# Reshaping a minibinder against elongation factor P

The starting design was a helical minibinder of 64 residues, set against a patch of strands and loops on bacterial elongation factor P. Every structure and binding effect described here was computed, not measured.

Target sequence: MIPAAELKKGDVLKVKEELCMVVEVSHGVTAGRVGAMTKLKLRNVKTGANHEKSCKQDEKFEEAELSKRKSEYLYKDGEKYAFMDSETYEQYSVSKSCLGKAAGLLTEGMPVYTLCSGEELVTVQLPSTINVKVAATMPPMKTDPSGNMGKQATLASGAEIMVPLFIKEGDLVKVDTLTGEYIERILEKKQ

Starting binder sequence: SNKEKFFYNLMAPYISYEELEELKKNDPKEFLRQVKENGEKAMKERPGLDSIFKRPLAALEKEQ

The predicted pose of the binder on its target:
């Protein structure tokens, strides 16, 4: 059992016999005599359903007992996404609803962690940021007076995001896997 | 095995699961040659998987 005050993003909880990931947590600060509240955003790891809960910081939650194993994303297989354990080569099929927006950010070979209960896969934990190639976008522009206007880019993974105007097709960009937003261009070293 | 499942899924555009199972039973050396040949074709189209392809291929070759 863990108090709400100690919950952090990424924790997996057992709530009413279902497993939910903490996707956001904020701890209120209360001036005066009223106990502080904790606001949780939870995602059901099986269905992908989101749920918000406000609770007292001393409310207890049951943590899920999950094994965390290094794995890689392989490819999309029909409507599901295939992952493979790096050590045992065990493969798992994961639904788009389990992955949500992260499905559009996966690139083949991406390192991830698979979270399992016994031998059953419960969910996948992606890196907080990833580097992805730009598959398509407008040619770079030099004359934009703002210099900070964005344009749409399609990533190699399939996601569409907004990027700065200097980005060109083939560039490697860093993206936040939680927000789906551009962070920076990555300059590749030549080998 | 898990290694074989990985290869079969990658190679599906080039050679069927049924054909690979037949080769495994009847001609294990040809099975490995086909896995390597068709796996390399798949890796040219899927460069992100090249490094993770080589690990299970090496393990499969040691089993034979």
């Amino acid at each position: 059992m863990i108090p709400a005050a100690e919950l952090k993003k990424g924790d997996v909880l057992k709530v009413k016999e279902e497993l939910c990931m903490v996707v956001e947590v904020s701890h209120g600060v209360t001036a005066g005599r009223v106990g502080a509240m904790t606001k949780l955003k939870l995602r059901n790891v099986k269905t992908g359903a989101n749920h918000e809960k406000s609770c007292k910081q001393d409310e207890k939650f049951e943590e899920a007992e999950l094994s965390k194993r290094k794995s890689e994303y392989l490819y999309k297989d029909g409507e599901k996404y295939a992952f493979m354990d790096s050590e045992t080569y065990e493969q798992y099929s994961v639904s788009k609803s389990c992955l949500g927006k992260a499905a559009g950010l996966l690139t083949e070979g991406m390192p991830v962690y698979t979270l399992c209960s016994g031998e059953e896969l419960v969910t996948v934990q992606l890196p907080s940021t990833i580097n992805v190639k730009v598959a398509a976008t407008m040619p770079p522009m030099k004359t934009d007076p703002s210099g900070n206007m964005g344009k749409q880019a399609t990533l190699a993974s399939g996601a569409e995001i907004m990027v700065p105007l200097f980005i060109k097709e083939g560039d490697l960009v860093k993206v936040d896997t939680l927000t789906g937003e551009y962070i920076e261009r990555i300059l590749e070293k030549k080998q | 095995s898990n290694k074989e499942k990985f290869f079969y899924n990658l190679m599906a555009p080039y050679i069927s699961y049924e054909e690979l199972e037949e080769l495994k039973k009847n001609d294990p050396k040809e099975f490995l040659r086909q896995v390597k040949e068709n796996g390399e074709k798949a890796m040219k189209e899927r460069p992100g998987l090249d490094s993770i392809f080589k690990r299970p291929l090496a393990a499969l070759e040691k089993e034979q």

The binder met the target mainly through helices 1 and 4. From helix 1, Phe6 rested on the target's Leu74 and Met84, while Asn2 and Lys3 lay against target Tyr89. From helix 4, Leu49 covered the target's Leu74 and Glu108, Ile52 and Arg55 met its Glu72, and Arg55 and Pro56 touched its Tyr89. Arg46, in a binder loop, formed a salt bridge with target Glu108.

Each round made one or more replacements in the best design so far, called the reference, and was judged against it.

## Round 1: F6L

F6L, in helix 1, reduced predicted binding. The binder's Phe6 had laid its ring across target Leu74 and Met84, and the leucine variant could not be placed reliably. Leucine is also hydrophobic, so the loss suggests that this patch favors the size or flat shape of the ring.

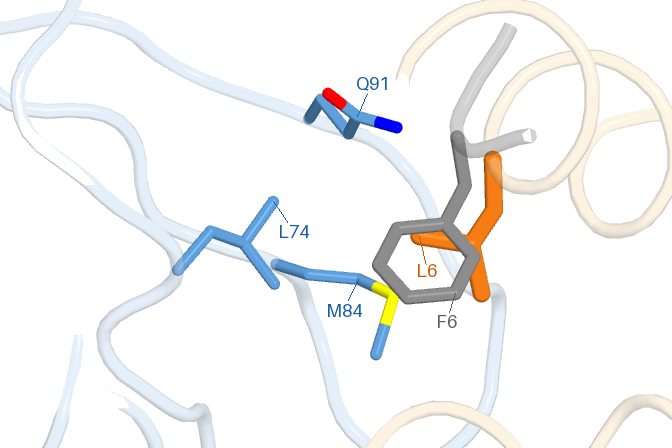
F6L beside target Leu74, Met84 and Gln91, with the old side chain in gray, the new one in orange and target residues in blue. These views use one predicted model apiece and draw its polar contacts as dashes; some don't hold up in repeat predictions, and the text doesn't count them.

## Round 2: L49V

With L49V in helix 4, the design ranked far lower. Binder Leu49 had reached target Leu74 and Glu108, whereas valine left the binding position uncertain. Shorter and branched close to the backbone, valine may have fallen short of that surface, and it also suits a helix less well.

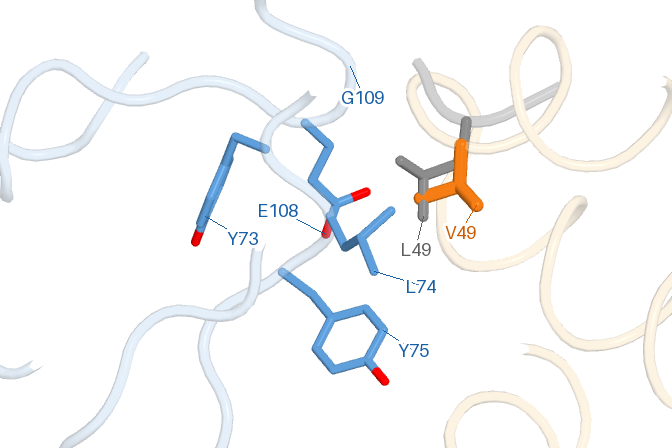
L49V with target Tyr73, Leu74, Tyr75, Glu108 and Gly109.

## Round 3: F6D

Predicted affinity fell sharply with F6D, and no dependable model of the complex emerged. Aspartate put a small, charged group where the binder's ring had covered target Leu74 and Met84. Burying a charge against such nonpolar side chains is costly, which may explain why it fared worse than leucine.

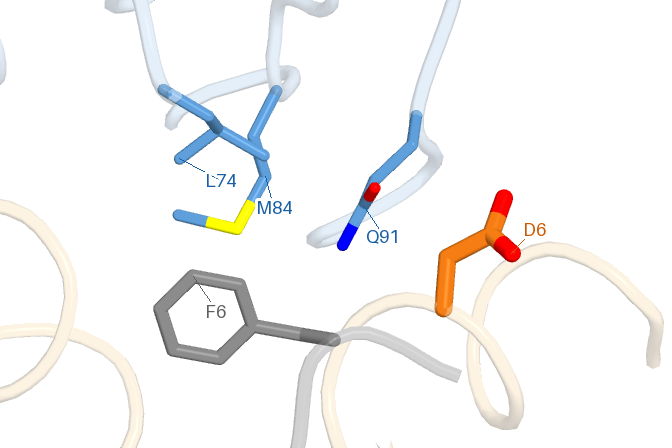
F6D near target Leu74, Met84 and Gln91.

## Round 4: K5S/F6Y/I52V

The combination K5S/F6Y/I52V ranked far worse. In the reference, binder Lys5 grazed target Gln91, Phe6 covered target Leu74 and Met84, and Ile52 leaned on target Glu72. The variant had no trustworthy placement. Tyrosine's added hydroxyl or valine's shorter reach could have hurt, but the effects of the three replacements could not be separated.

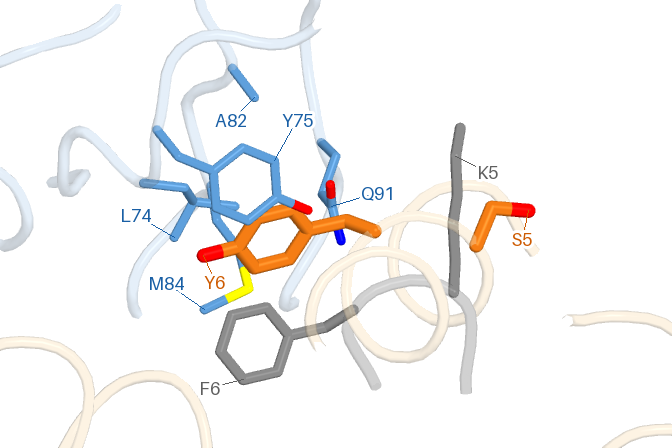
F6Y and K5S, overlaid on the earlier design's pose, near target Leu74, Tyr75, Met84 and Gln91.

## Round 5: I52L

I52L left predicted binding essentially unchanged, and the reference kept its isoleucine. Both side chains rested against target Glu72 from helix 4. They are the same size and differ in branching, so this contact appeared to tolerate a modest change of shape.

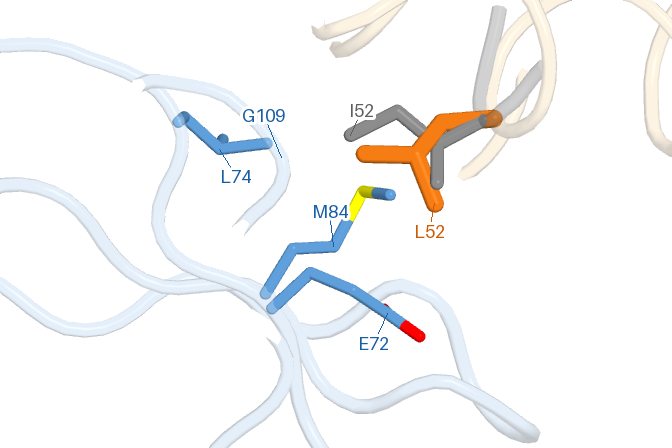
I52L among target Glu72, Leu74, Met84 and Gly109.

## Round 6: I52F/R55S/P56E

Changing helix 4 with I52F/R55S/P56E greatly reduced predicted binding. The original residues had engaged target Glu72 and Tyr89, and the variant's contacts could not be established. Serine could not replace the salt bridge from binder Arg55 to target Glu72, and the new glutamate added negative charge. Either may have contributed, as may the bulkier phenylalanine.

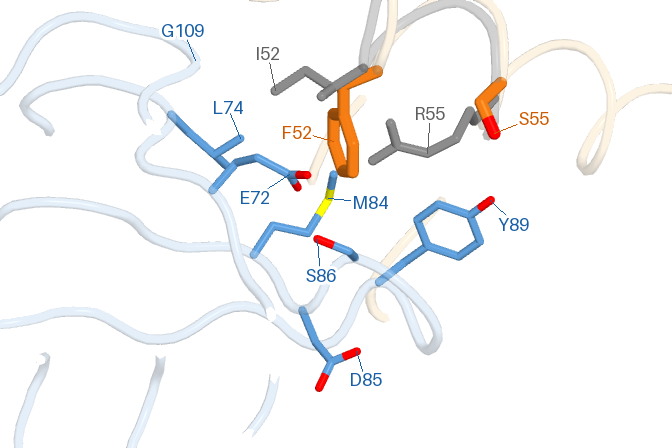
I52F and R55S, superimposed on the earlier design's pose, with target residues including Glu72, Met84, Ser86 and Tyr89.

## Round 7: N2H/F6A/L49M

The N2H/F6A/L49M variant ranked far lower and found no convincing position on the target. Binder Asn2 had hydrogen-bonded to target Glu90 and the backbone of Thr88, while binder Phe6 and Leu49 shared target Leu74. Losing the ring was a plausible cause, given the earlier replacements of Phe6, though this round did not isolate it.

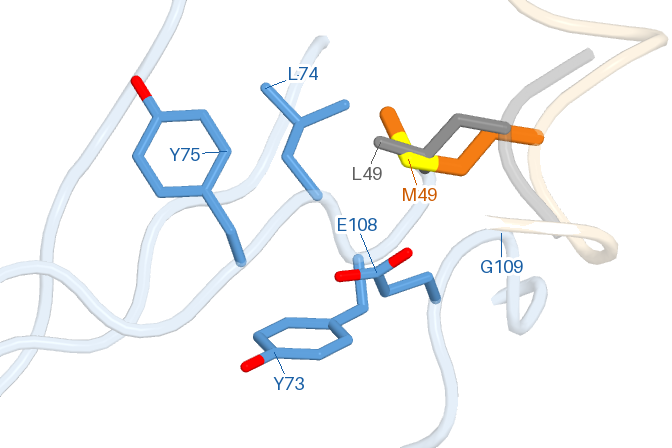
L49M beside target Tyr73, Leu74, Tyr75, Glu108 and Gly109.

## Round 8: N2Q/R46M/L49Y

N2Q/R46M/L49Y brought a steep fall in predicted affinity. Glutamine lengthened the side chain that had bonded to target Thr88 and Glu90, methionine removed the charge paired with target Glu108, and tyrosine added bulk beside target Leu74. Any of these might have disturbed the fit, and the modelled complex was too uncertain to say which.

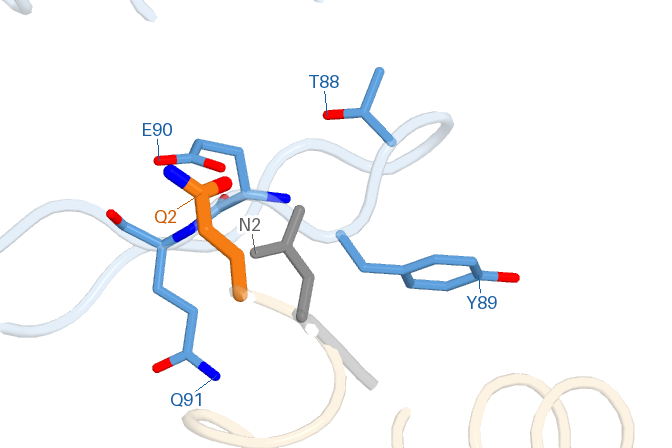
N2Q, placed on the earlier design's pose, with target Thr88, Tyr89, Glu90 and Gln91.

## Round 9: K3R/M11L/P56A

K3R/M11L/P56A brought a steep rise in predicted affinity, and this design became the reference. Binder Arg3 and Ala56 lay against target Tyr89, as lysine and proline had, while position 11 made no lasting target contact before or after. Elsewhere, binder Arg55 gained a contact with target Ser86.

These small shifts hardly explain so large a gain. Alanine may have steadied helix 4, since proline lacks the backbone hydrogen used in helical hydrogen bonds. Arginine's flat tip may suit the tyrosine ring, and leucine could have helped the binder's own packing. None was tested alone, and all three were carried forward.

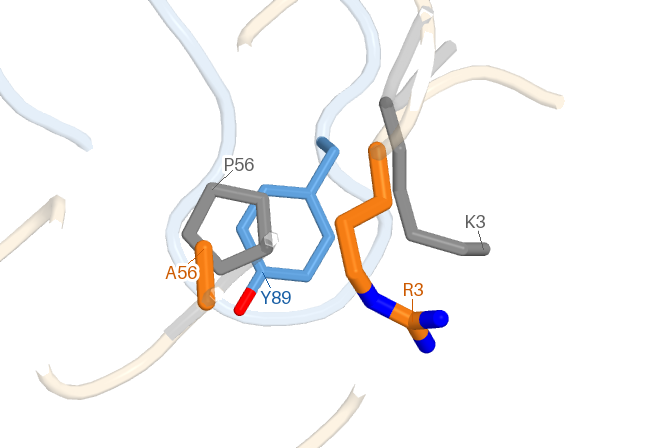
K3R and P56A around target Tyr89.

## Round 10: A56S

A56S ranked lower than the new reference. Binder Ala56 had sat against target Tyr89, but serine only brushed that ring and target Met84. The binder also lost the contacts from Asn2 to target Tyr89 and from Arg55 to target Ser86.

New contacts did not compensate: a backbone hydrogen bond joined binder Asn2 to target Gln91, and binder Asn9 and Ile52 reached target Tyr75 and Leu74, respectively. A nonpolar methyl group probably suited both the ring and the helix better than a hydroxyl-bearing side chain.

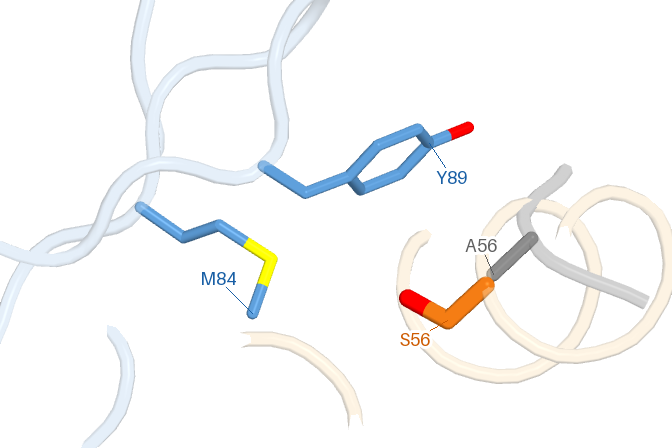
A56S next to target Met84 and Tyr89.

## Round 11: G48W

Predicted binding was greatly reduced by G48W in helix 4. Binder Gly48 had just skimmed target Glu108 and Gly109, and with tryptophan the binder could not be positioned reliably. Glycine has no side chain, so even light contact implies a close approach, probably too close to admit a large ring.

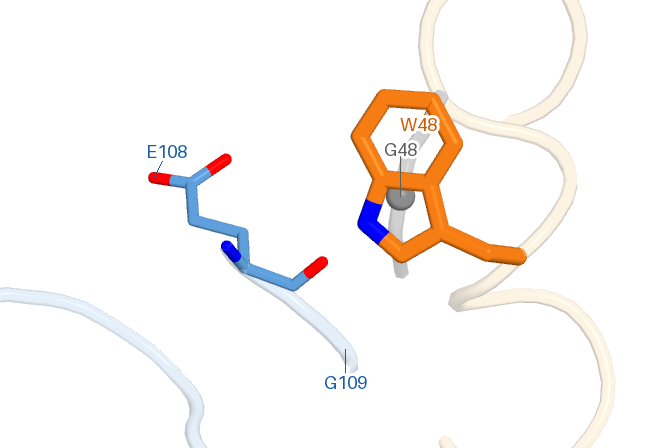
G48W facing target Glu108 and Gly109.

## Round 12: R46Y/L49Q/R55E

The design carrying R46Y/L49Q/R55E ranked far worse, with no clear binding arrangement. It lacked the arginines that had formed salt bridges with target Glu108 and Glu72, and it put a polar group where leucine had covered target Leu74. Repulsion between binder Glu55 and target Glu72 may have added to the loss.

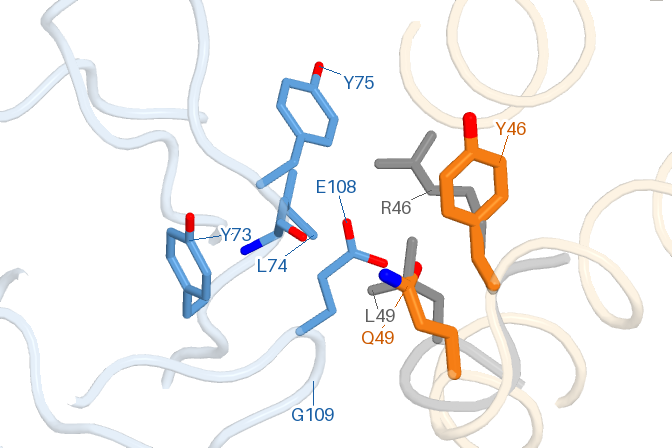
R46Y and L49Q, overlaid on the earlier design's pose, near target Leu74, Tyr75 and Glu108.

## Round 13: R55Y

R55Y alone made predicted affinity fall sharply. Binder Arg55 had paired with target Glu72 and rested on target Ser86, while the tyrosine variant gave no dependable geometry. A rigid, neutral ring presumably could reproduce neither the charge nor the flexible reach of arginine.

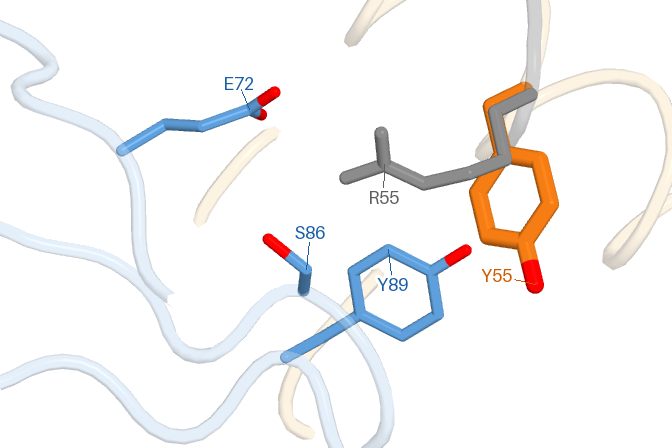
R55Y with target Glu72, Ser86 and Tyr89.

## Round 14: G48Y

With G48Y, the design ranked far lower. Binder Gly48 had sat lightly against target Glu108 and Gly109, and the variant's placement was unresolved. Together with the tryptophan result, this pointed to a lack of room for aromatic side chains, although it left open whether a small one would fit.

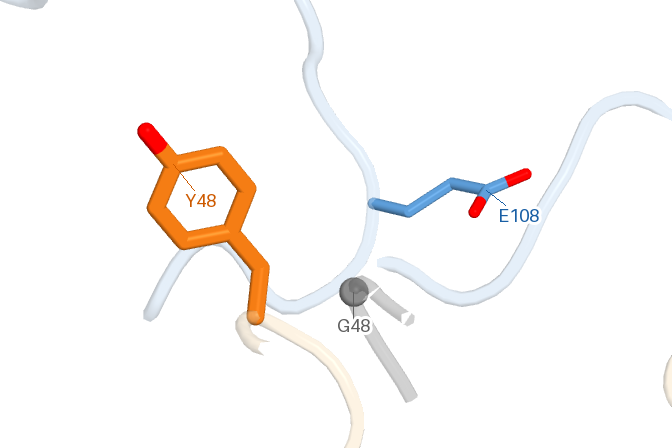
G48Y beside target Glu108.

## Round 15: K5E

K5E, in helix 1, improved predicted binding and joined the reference. Glutamate made only glancing contact with target Gln91, just as lysine had, while binder Arg46 gained a contact with target Tyr75. The local contacts did not explain the gain. Negative charge near the start of a helix often stabilizes it, which may have helped here.

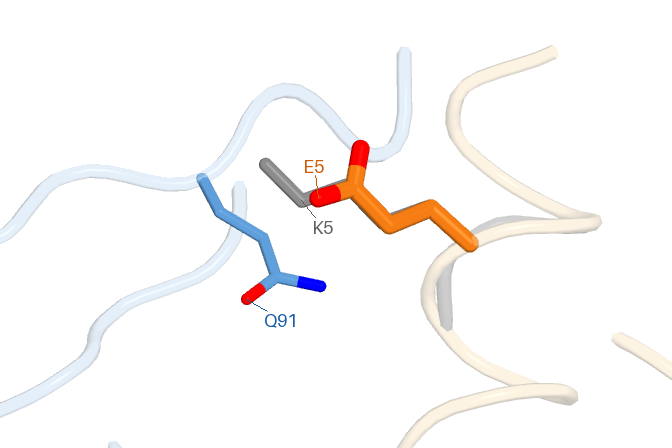
K5E near target Gln91.

## Round 16: F6A

On its own, F6A ranked far worse. Alanine left just a methyl group where binder Phe6 had spanned target Leu74 and Met84, and the complex could no longer be modelled with confidence. Removing the ring was thus enough for a large loss, even with the accumulated replacements in place.

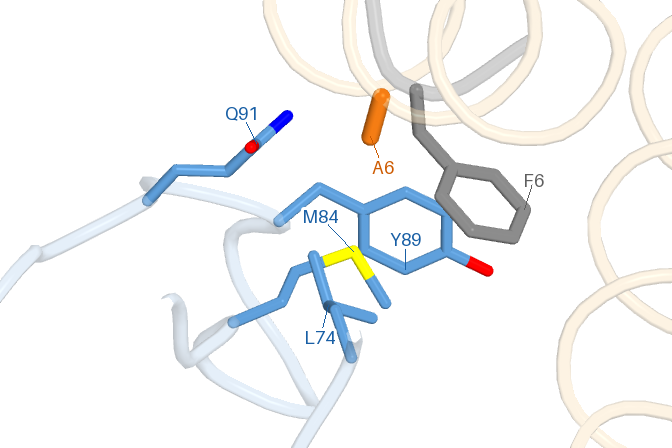
F6A among target Leu74, Met84, Tyr89 and Gln91.

## Round 17: E4D

Predicted affinity rose with E4D, which was carried into the reference. Neither glutamate nor aspartate at binder position 4 kept up any contact with the target, so the contacts offered no explanation. The charge stayed the same, and the shorter side chain may simply have suited the first turn of helix 1.

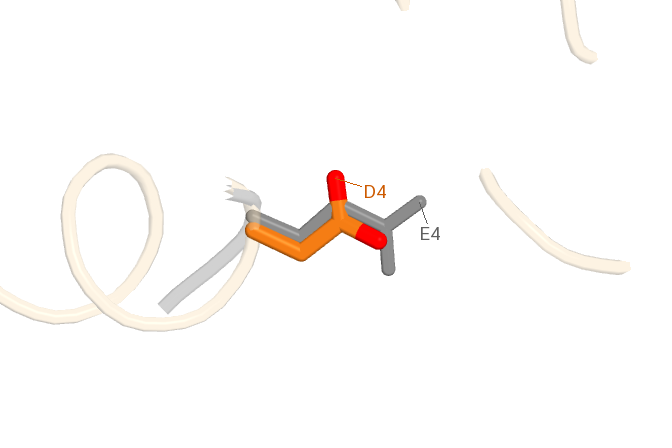
E4D, with no target residue close enough to be drawn.

## Round 18: R55Q

R55Q reduced predicted binding, so the reference kept arginine. Glutamine preserved the hydrogen bond that binder Arg55 now made to the backbone of target Ser86, but it lost the packing against that residue and the salt bridge to target Glu72. The surviving bond may explain why the loss was milder than with tyrosine, while both results suggested that the positive charge mattered.

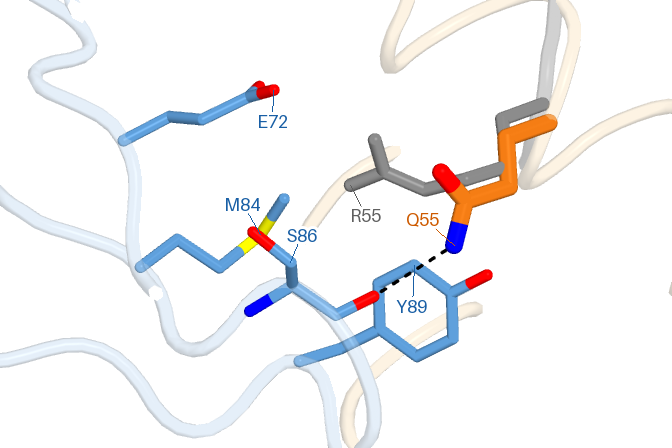
R55Q with target Glu72, Met84, Ser86 and Tyr89.

## The final design: K3R/E4D/K5E/M11L/P56A

The best design overall came from round 17 and carried K3R/E4D/K5E/M11L/P56A. It ranked far higher than the start, and its interface was predicted with confidence.

Final binder sequence: SNRDEFFYNLLAPYISYEELEELKKNDPKEFLRQVKENGEKAMKERPGLDSIFKRALAALEKEQ

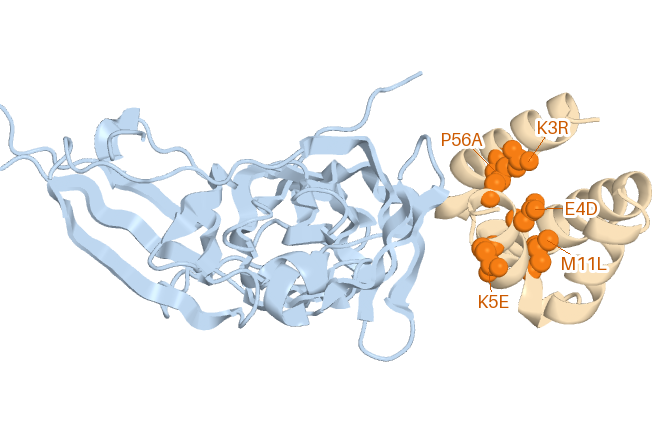
The whole final complex, with the target in pale blue, the binder in pale orange and the side chains that differ from the start as orange spheres.

## What this target wants from a binder

The predictions favor hydrophobic cover for the target's Leu74 and its neighbors. Binder Phe6 supplied it on the side of target Met84, and binder Leu49 on the side of target Tyr75 and Glu108. Leucine, aspartate and alanine each ranked below phenylalanine at position 6, as valine did below leucine at 49. Position 52 accepted either isoleucine or leucine.

Around that center, the favored designs paired binder Arg55 with target Glu72 and binder Arg46 with target Glu108, while binder Asn2 hydrogen-bonded to target Thr88 and Glu90. The evidence is firmest for Arg55, the only one of these replaced alone. Against target Tyr89, the predictions favor binder Arg3 and Ala56, which arrived together with Leu11. They also favor Asp4 and Glu5 early in helix 1, despite little or no target contact.

The changes to avoid, according to the predictions, are shrinking the binder's Phe6 or Leu49, removing the charge at position 55, putting a polar serine at 56, and crowding the site of Gly48 with an aromatic ring.